# Editing a nanobody against a peptidyl-prolyl cis-trans isomerase

Target, peptidyl-prolyl cis-trans isomerase: MTITENSAVSFHYRLTDDQGQEIDSSAGQDPLAYLHGAGNIIPGLEKALEGKSAGDQMIVEVSAEEGYGPVQAELIQEVPRSSFQGVESIEVGMQFEAQTGQGGAVPVTVTLVTDETVTVDGNHPLAGKDLNFDVTIADVREATAEELEHGHIHGPGGHNH

Starting nanobody, numbered sequentially along the chain: QVQLQESGGGLVQAGGSLRLSCTTSGFDISLYPLSWFRQAPGEEREFVGAIRTYPPRIDYADSVEGRFTISRDNAKNTFYLQMNSLKTEDTAVYYCARSKYVMVLVGTEESYNVWGQGTQVTVSS

Computed backbone of the complex, before any changes:
Amino acid sequence: MTITENSAVSFHYRLTDDQGQEIDSSAGQDPLAYLHGAGNIIPGLEKALEGKSAGDQMIVEVSAEEGYGPVQAELIQEVPRSSFQGVESIEVGMQFEAQTGQGGAVPVTVTLVTDETVTVDGNHPLAGKDLNFDVTIADVREATAEELEHGHIHGPGGHNH
Amino acid sequence: QVQLQESGGGLVQAGGSLRLSCTTSGFDISLYPLSWFRQAPGEEREFVGAIRTYPPRIDYADSVEGRFTISRDNAKNTFYLQMNSLKTEDTAVYYCARSKYVMVLVGTEESYNVWGQGTQVTVSS
């Protein structure tokens, strides 16, 4: 069975940046499972897996545009240090919520701290990165009617979802 | 080995505050969605809030929105729940959980494969 629209697919991966540094892998864990054709994984990877079968192995190069997107400069903002009331120590790598104009909350990460200002970044941590995947297809089946109706495959564990 | 450990629970008066911590190891905390859940005696485990990575957002259950705040410190591998204006109905065991999938996109059902052992929060009237 080959991967097509409405396939339930599982795969193992090793994810590296363009310098070959490992970002993540599924080694020692269950394979990632997704519904093909539903936008459940990044576009560049989904395109590359089309037509593959269980047991296939490949290296997939994904541009930033087809991955997590480009860095959006408007999501990087310098704010006054006084905006962090009640935070005793502000350090690079801390993540806080910021309110949007629509009333939602988004995470922002501190990237620079000066005596007067703090720079925060609301971009995805992999935005702007070209990515390399070493993929092994573990299983391919037809999605169930329920999975197609809900737009995703069922996760393992069977807990309250 | 991936591990999560909650701390910071305890006894507090109604209207008070607590800060829970979830110390993590064995994975890059910035790449994974992380969630808080709670379970009161005789109840099912219920969602409290989550940091999601794609799209980046923070979600809360209606029952805690405006009172609870989620944050994390990526350099310390620690995920936090600040609980303010506590009510007796907030009494529960609180758990942190990690999403199974690094590549969690819109439309992917959240599933959790790593849980902490829980920390008890008791709110007295």

All structures and outcomes here are computed predictions, and none is an experimental measurement.

Candidate 1. The predicted effect of Y32K+I58V on binding, judged against the starting sequence, is a large reduction. In the parent sequence, CDR1 residue Y32 hydrogen-bonds to target D24. CDR2 residue I58 lies against target E97, A105, V106 and P107, pairing its backbone with that of A105. The candidate cannot be placed reliably on the target, so its contacts are unknown, and this comparison does not separate the two edits.

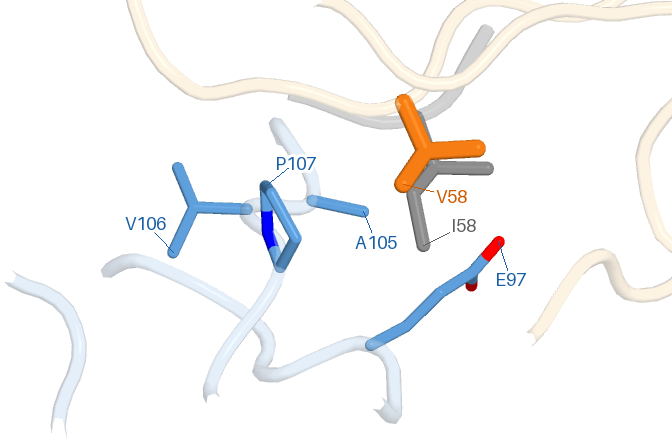
Binder edit I58V beside target E97, A105, V106 and P107, with the old side chain gray, the new one orange and target residues blue. Dashes in these pictures mark polar contacts in a single prediction; the discussion ignores those that don't recur across predictions.

Candidate 2. Benchmarked against the parent sequence, the Y101H variant ranks higher for predicted binding. Tyrosine at this CDR3 position contacts only target L32. Histidine keeps that contact, adds packing against target Y13 and S26, and hydrogen-bonds to Y13 and the backbone of D30 and L32. The smaller ring, with its two nitrogens, seems better matched to these polar groups. Y101H is carried forward.

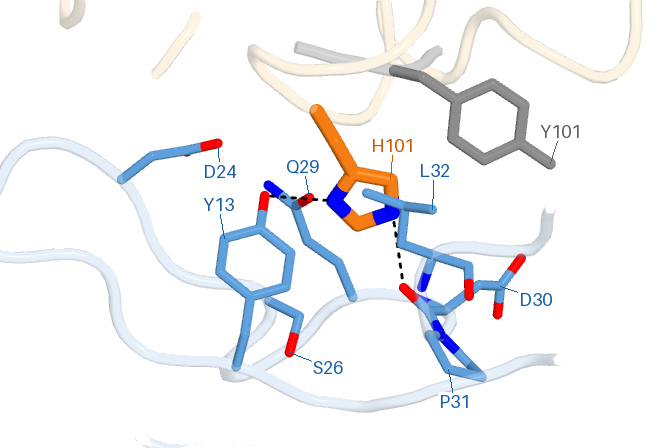
Binder edit Y101H among target Y13, S26, D30 and L32.

Candidate 3. With Y54W introduced, the modelled affinity for the target holds about steady. In CDR2, Y54 rests against target I42 and Y68. Tryptophan retains Y68 and trades I42 for target H124. The site appears to accept either large aromatic ring, with no clear return on the extra bulk. The parent sequence keeps Y54.

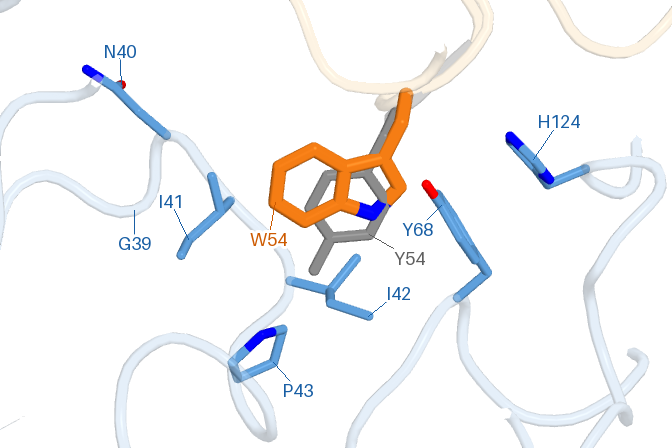
Binder edit Y54W with target I42, Y68 and H124.

Candidate 4. Swapping in M103W is expected to leave the nanobody a far weaker binder. CDR3 residue M103 sits in a hydrophobic pocket lined by target F11, Y13, L32, L45 and F133. With tryptophan, no dependable binding arrangement emerges. A plausible reading is that flexible methionine adapts to a space that a broad, rigid indole cannot enter. M103 stays.

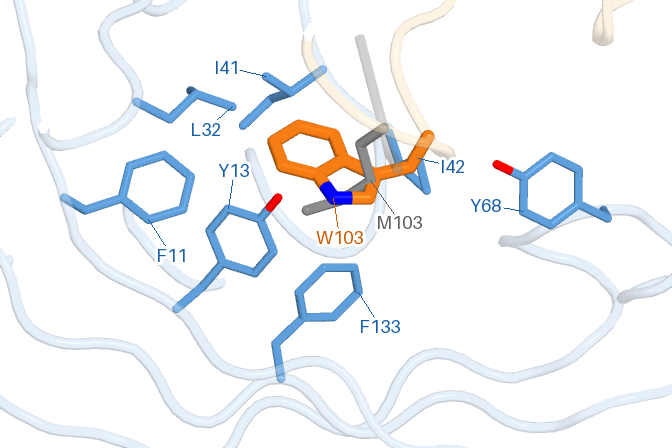
Binder edit M103W among target F11, Y13, L32 and F133.

Candidate 5. I51T+T53N is predicted to be detrimental to binding relative to the parent sequence. In CDR2, I51 packs against target P107, whereas threonine only grazes target Q95. At binder position 53, a backbone hydrogen bond to target H124 gives way to a side-chain bond and packing. The salt bridge from binder K100 to target D30 also disappears. Losing the nonpolar contact with proline may contribute, but neither edit is isolated, and both are dropped.

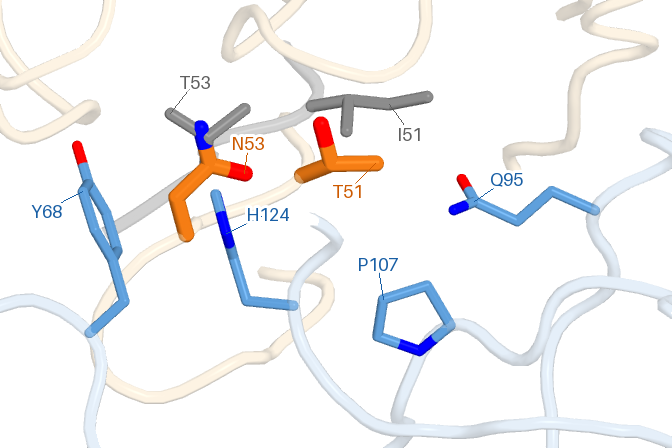
Binder edits I51T+T53N with target Y68, Q95, P107 and H124.

Candidate 6. Y54N+R57G leaves the nanobody a much weaker binder in the prediction. Asparagine makes no lasting contact where Y54 meets target I42 and Y68. Binder position 57 only brushes target A105, V106 and P107, before and after. Binder T53 also loses its bond to target H124, I58 its packing on A105, and K100 its bridge to D30. Removing the aromatic ring is a likely cost, and glycine may loosen CDR2. Neither edit is kept.

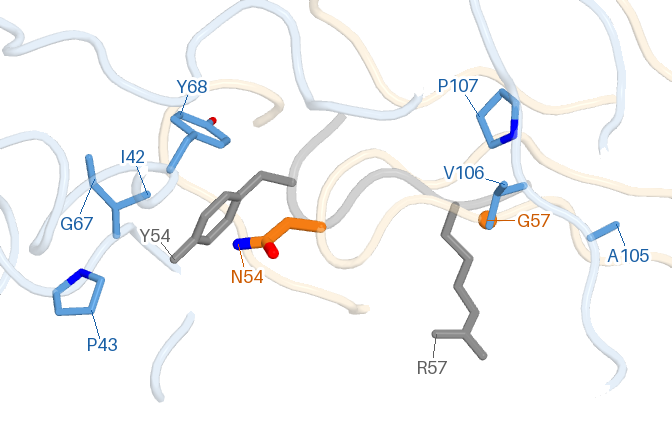
Binder edits Y54N+R57G with target I42, Y68, A105, V106 and P107.

Candidate 7. The computed effect of L31W on binding, judged against the parent sequence, is a large reduction. CDR1 residue L31 lies on target P125 and L126, and tryptophan keeps both while reaching target I23. These local contacts do not explain the drop. The salt bridge between binder K100 and target D30 is lost, so the bulky ring may disturb how the other loops sit. L31 stays.

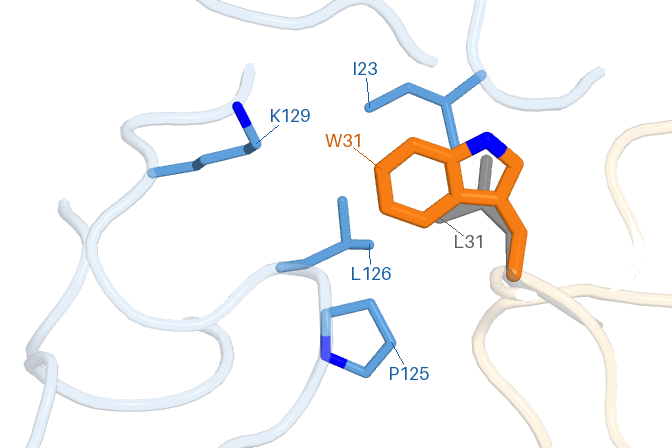
Binder edit L31W beside target I23, P125, L126 and K129.

Candidate 8. Compared with the parent sequence, the T53S+V102I variant ranks higher for predicted binding. S53 hydrogen-bonds to target H124 through its side chain, where threonine uses its backbone. In CDR3, I102 retains valine's packing and backbone bond with target D24 and extends to target L15. Framework residues Y60 and T69 also gain packing against target E97. Either the altered bond or the added nonpolar reach could account for the gain, and both edits are carried forward.

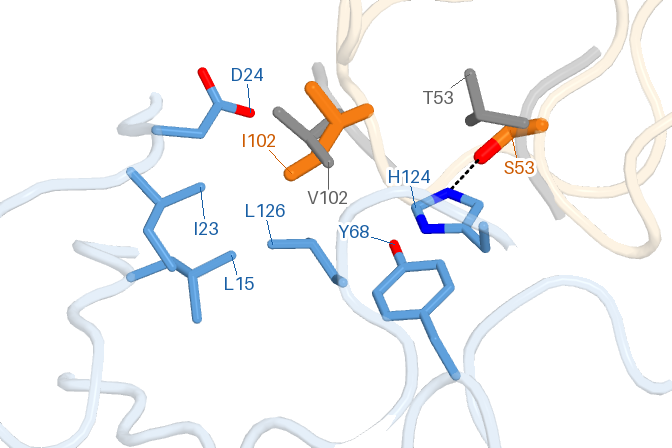
Binder edits T53S+V102I with target L15, D24 and H124.

Candidate 9. With S53Q+V106Q introduced, predicted affinity is essentially unchanged. Q53 leans against target H124 in place of serine's hydrogen bond, and binder position 106 has only a glancing contact with target N40 either way. Binder H101 loses its bond to the backbone of target D30. Both edited positions seem tolerant, although opposing effects could be cancelling. The parent sequence stands.

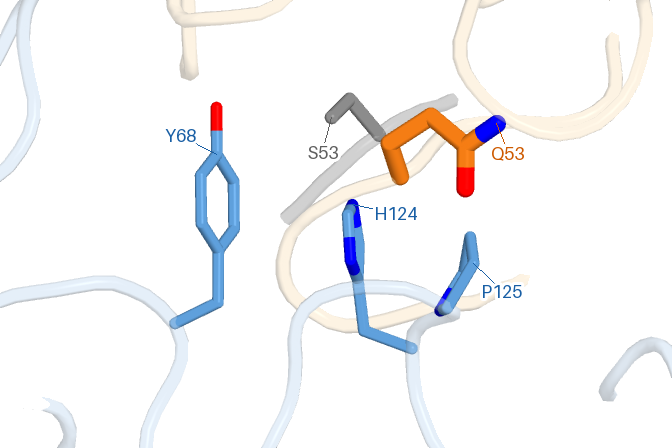
Binder edit S53Q beside target Y68, H124 and P125.

Candidate 10. Swapping in R57P+I102L is expected to give a far weaker binder. In the parent sequence, R57 skims target A105, V106 and P107, while I102 contacts target L15 and D24. The candidate has no reliable placement, so there are no new contacts to explain the result. Proline could constrain CDR2 unfavorably, or leucine could fit poorly where the β-branched valine and isoleucine both fit. Both edits are dropped.

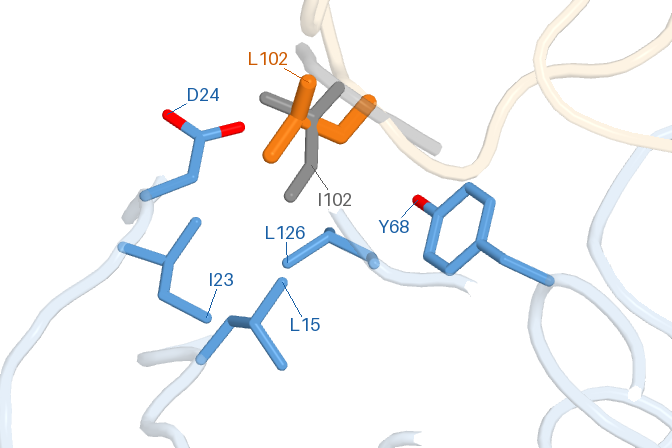
Binder edit I102L with target L15, I23, D24, Y68 and L126.

Candidate 11. Relative to the parent sequence, Y54V is predicted to be detrimental to binding. Valine still touches target Y68, as tyrosine does, but neighboring binder S53 loses its hydrogen bond to target H124. Given the neutral result with tryptophan, this suggests that position 54 needs a broad aromatic surface that a small hydrophobic side chain cannot supply. Y54 stays.

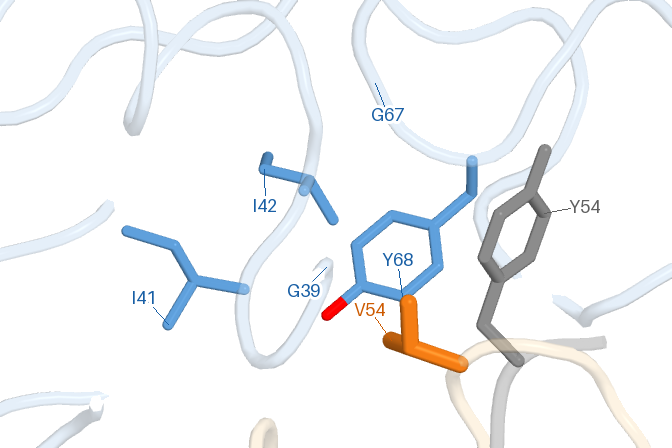
Binder edit Y54V beside target I41, I42, G67 and Y68.

Candidate 12. S53T+H101V leaves the nanobody a far weaker binder as modelled. Binder position 53 returns to threonine and its backbone bond with target H124. V101 keeps packing against target Y13 and L32, but loses target S26 and the hydrogen bonds to Y13 and the D30 backbone. Since earlier parent sequences accommodate T53, losing histidine is the likelier cause, though it is not isolated here. Neither edit is kept.

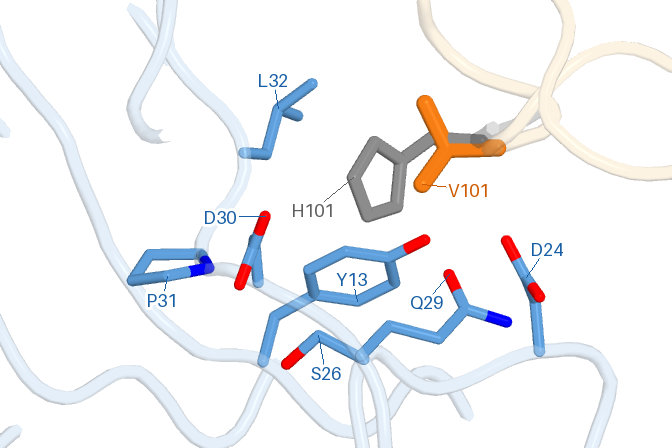
Binder edit H101V among target Y13, S26, D30 and L32.

Candidate 13. The predicted effect of R57P+L105F on binding is a large reduction from the parent sequence. CDR3 residue L105 rests on target N40 and I41, whereas phenylalanine scarcely reaches N40. P57 settles against target V106 and P107, but binder I51 and P56 both lose P107, and P56 also loses target H124. Both candidates containing R57P fare badly, which casts suspicion on proline, though each carries a second edit. The parent sequence is unchanged.

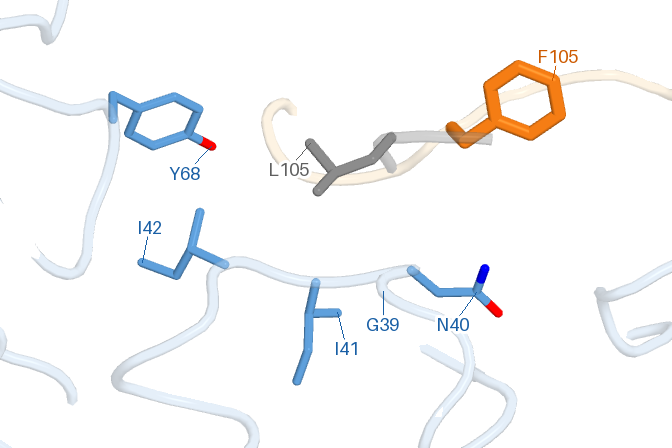
Binder edit L105F beside target N40, I41 and I42.

Candidate 14. Benchmarked against the parent sequence, the I58V variant ranks far lower for computed binding. Valine keeps the contact with target E97 and the backbone bond to target A105, but no longer packs against A105, V106 or P107. Isoleucine's one extra carbon appears necessary to reach this strand. The edit alone is therefore costly enough that candidate 1 says little about Y32K. I58 stays.

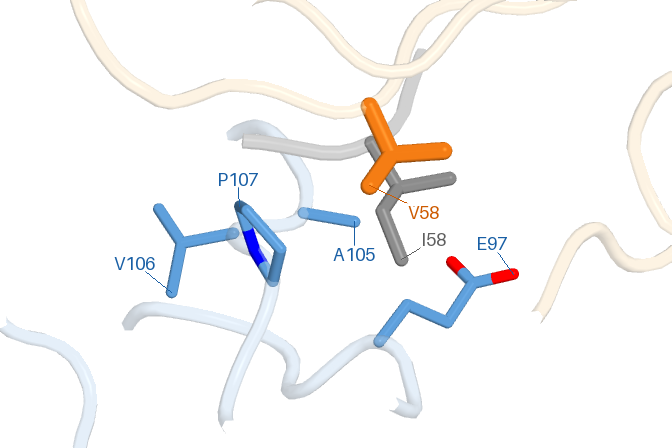
Binder edit I58V with target E97, A105, V106 and P107.

Candidate 15. With I102T introduced, modelled affinity holds roughly steady. Threonine gives up target L15 but keeps the packing and backbone bond with target D24, and its hydroxyl adds a hydrogen bond to that aspartate. A polar contact seems to compensate for a nonpolar one, with the β-branched shape preserved. The parent sequence keeps I102.

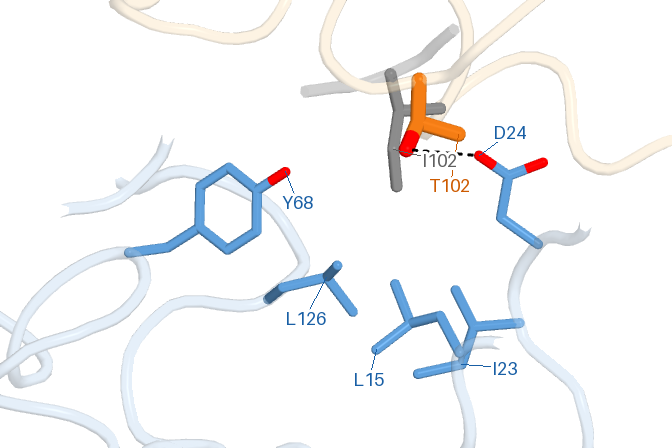
Binder edit I102T beside target L15, I23 and D24.

Candidate 16. Swapping in I58A is expected to leave the nanobody a weaker binder. Alanine holds none of isoleucine's contacts with target E97, A105, V106 and P107, and the binder shifts on the target. Binder I51 and P56 leave P107, and Y32 loses its bond to target D24. Meanwhile binder S30 meets target P125, and Y54 gains target G69 and H124. This repositioning may explain why the penalty is smaller than with valine. The edit is dropped.

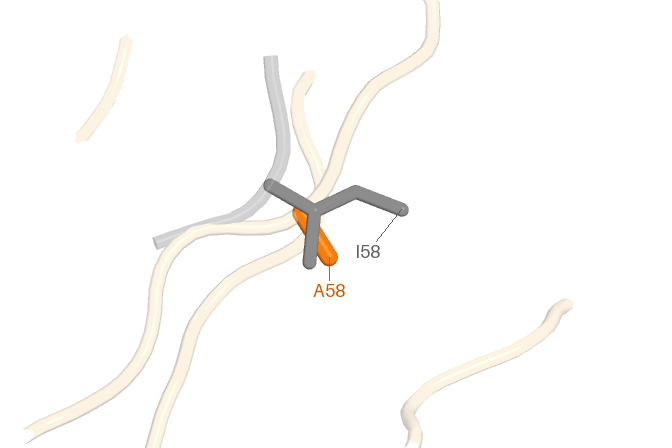
Binder edit I58A, with the parent binder overlaid on the candidate's pose.

Candidate 17. R57S+V104D is predicted to be beneficial for binding relative to the parent sequence. Serine, like arginine, only brushes target A105, V106 and P107. In CDR3, V104 has no persistent target contact, and aspartate just grazes target L32. Binder P56 loses its contact with target H124. The contacts do not explain the gain, and neither edit can be credited alone. Both are carried forward.

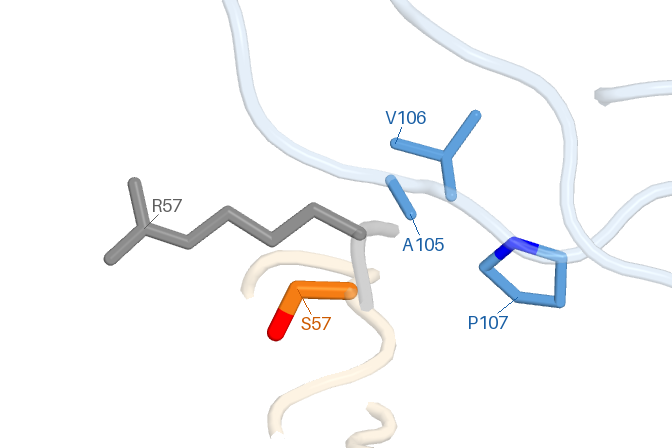
Binder edit R57S beside target A105, V106 and P107.

The best design is candidate 17, which carries T53S+R57S+Y101H+V102I+V104D. Its predicted binding is far better than that of the starting nanobody, and its interface is modelled with confidence.

Final sequence: QVQLQESGGGLVQAGGSLRLSCTTSGFDISLYPLSWFRQAPGEEREFVGAIRSYPPSIDYADSVEGRFTISRDNAKNTFYLQMNSLKTEDTAVYYCARSKHIMDLVGTEESYNVWGQGTQVTVSS

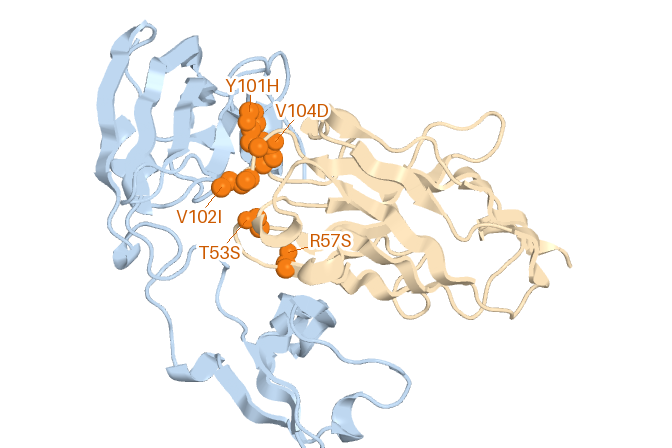
The whole final complex, with the target pale blue, the binder pale orange and side chains that differ from the start shown as orange spheres.

For this target, the predictions favor a CDR3 that combines hydrophobic packing with well-placed polar groups. Flexible M103 sits among target L32, I41, I42, L45 and F133. Compact H101 fits against target Y13, S26 and L32 while bonding to the D30 backbone. Binder position 102 accepts β-branched isoleucine or threonine beside target D24.

In CDR2, they favor isoleucine at 58 against target E97, V106 and P107, and a large aromatic at 54 against target Y68. Binder I51 and P56 add nonpolar contact with P107. Serine at 53 and 57 and aspartate at 104 are supported only as parts of paired edits.

Around this core, binder L31 covers target P125 and L126, Y32 bonds to target D24, K100 bridges to target D30, and L105 meets target N40. Framework residues R72 and N74 pair their backbones with target Q95 and G93, and Y60 bonds to target E97, although no candidate edits these three.

The predictions disfavor tryptophan at binder position 31 or 103, a shorter side chain at 58 and loss of the ring at 54. With less certainty, because the edits are paired, they also disfavor proline at 57 and valine at 101. Fit appears to matter more than size, since a larger side chain can add a contact and still lower predicted binding.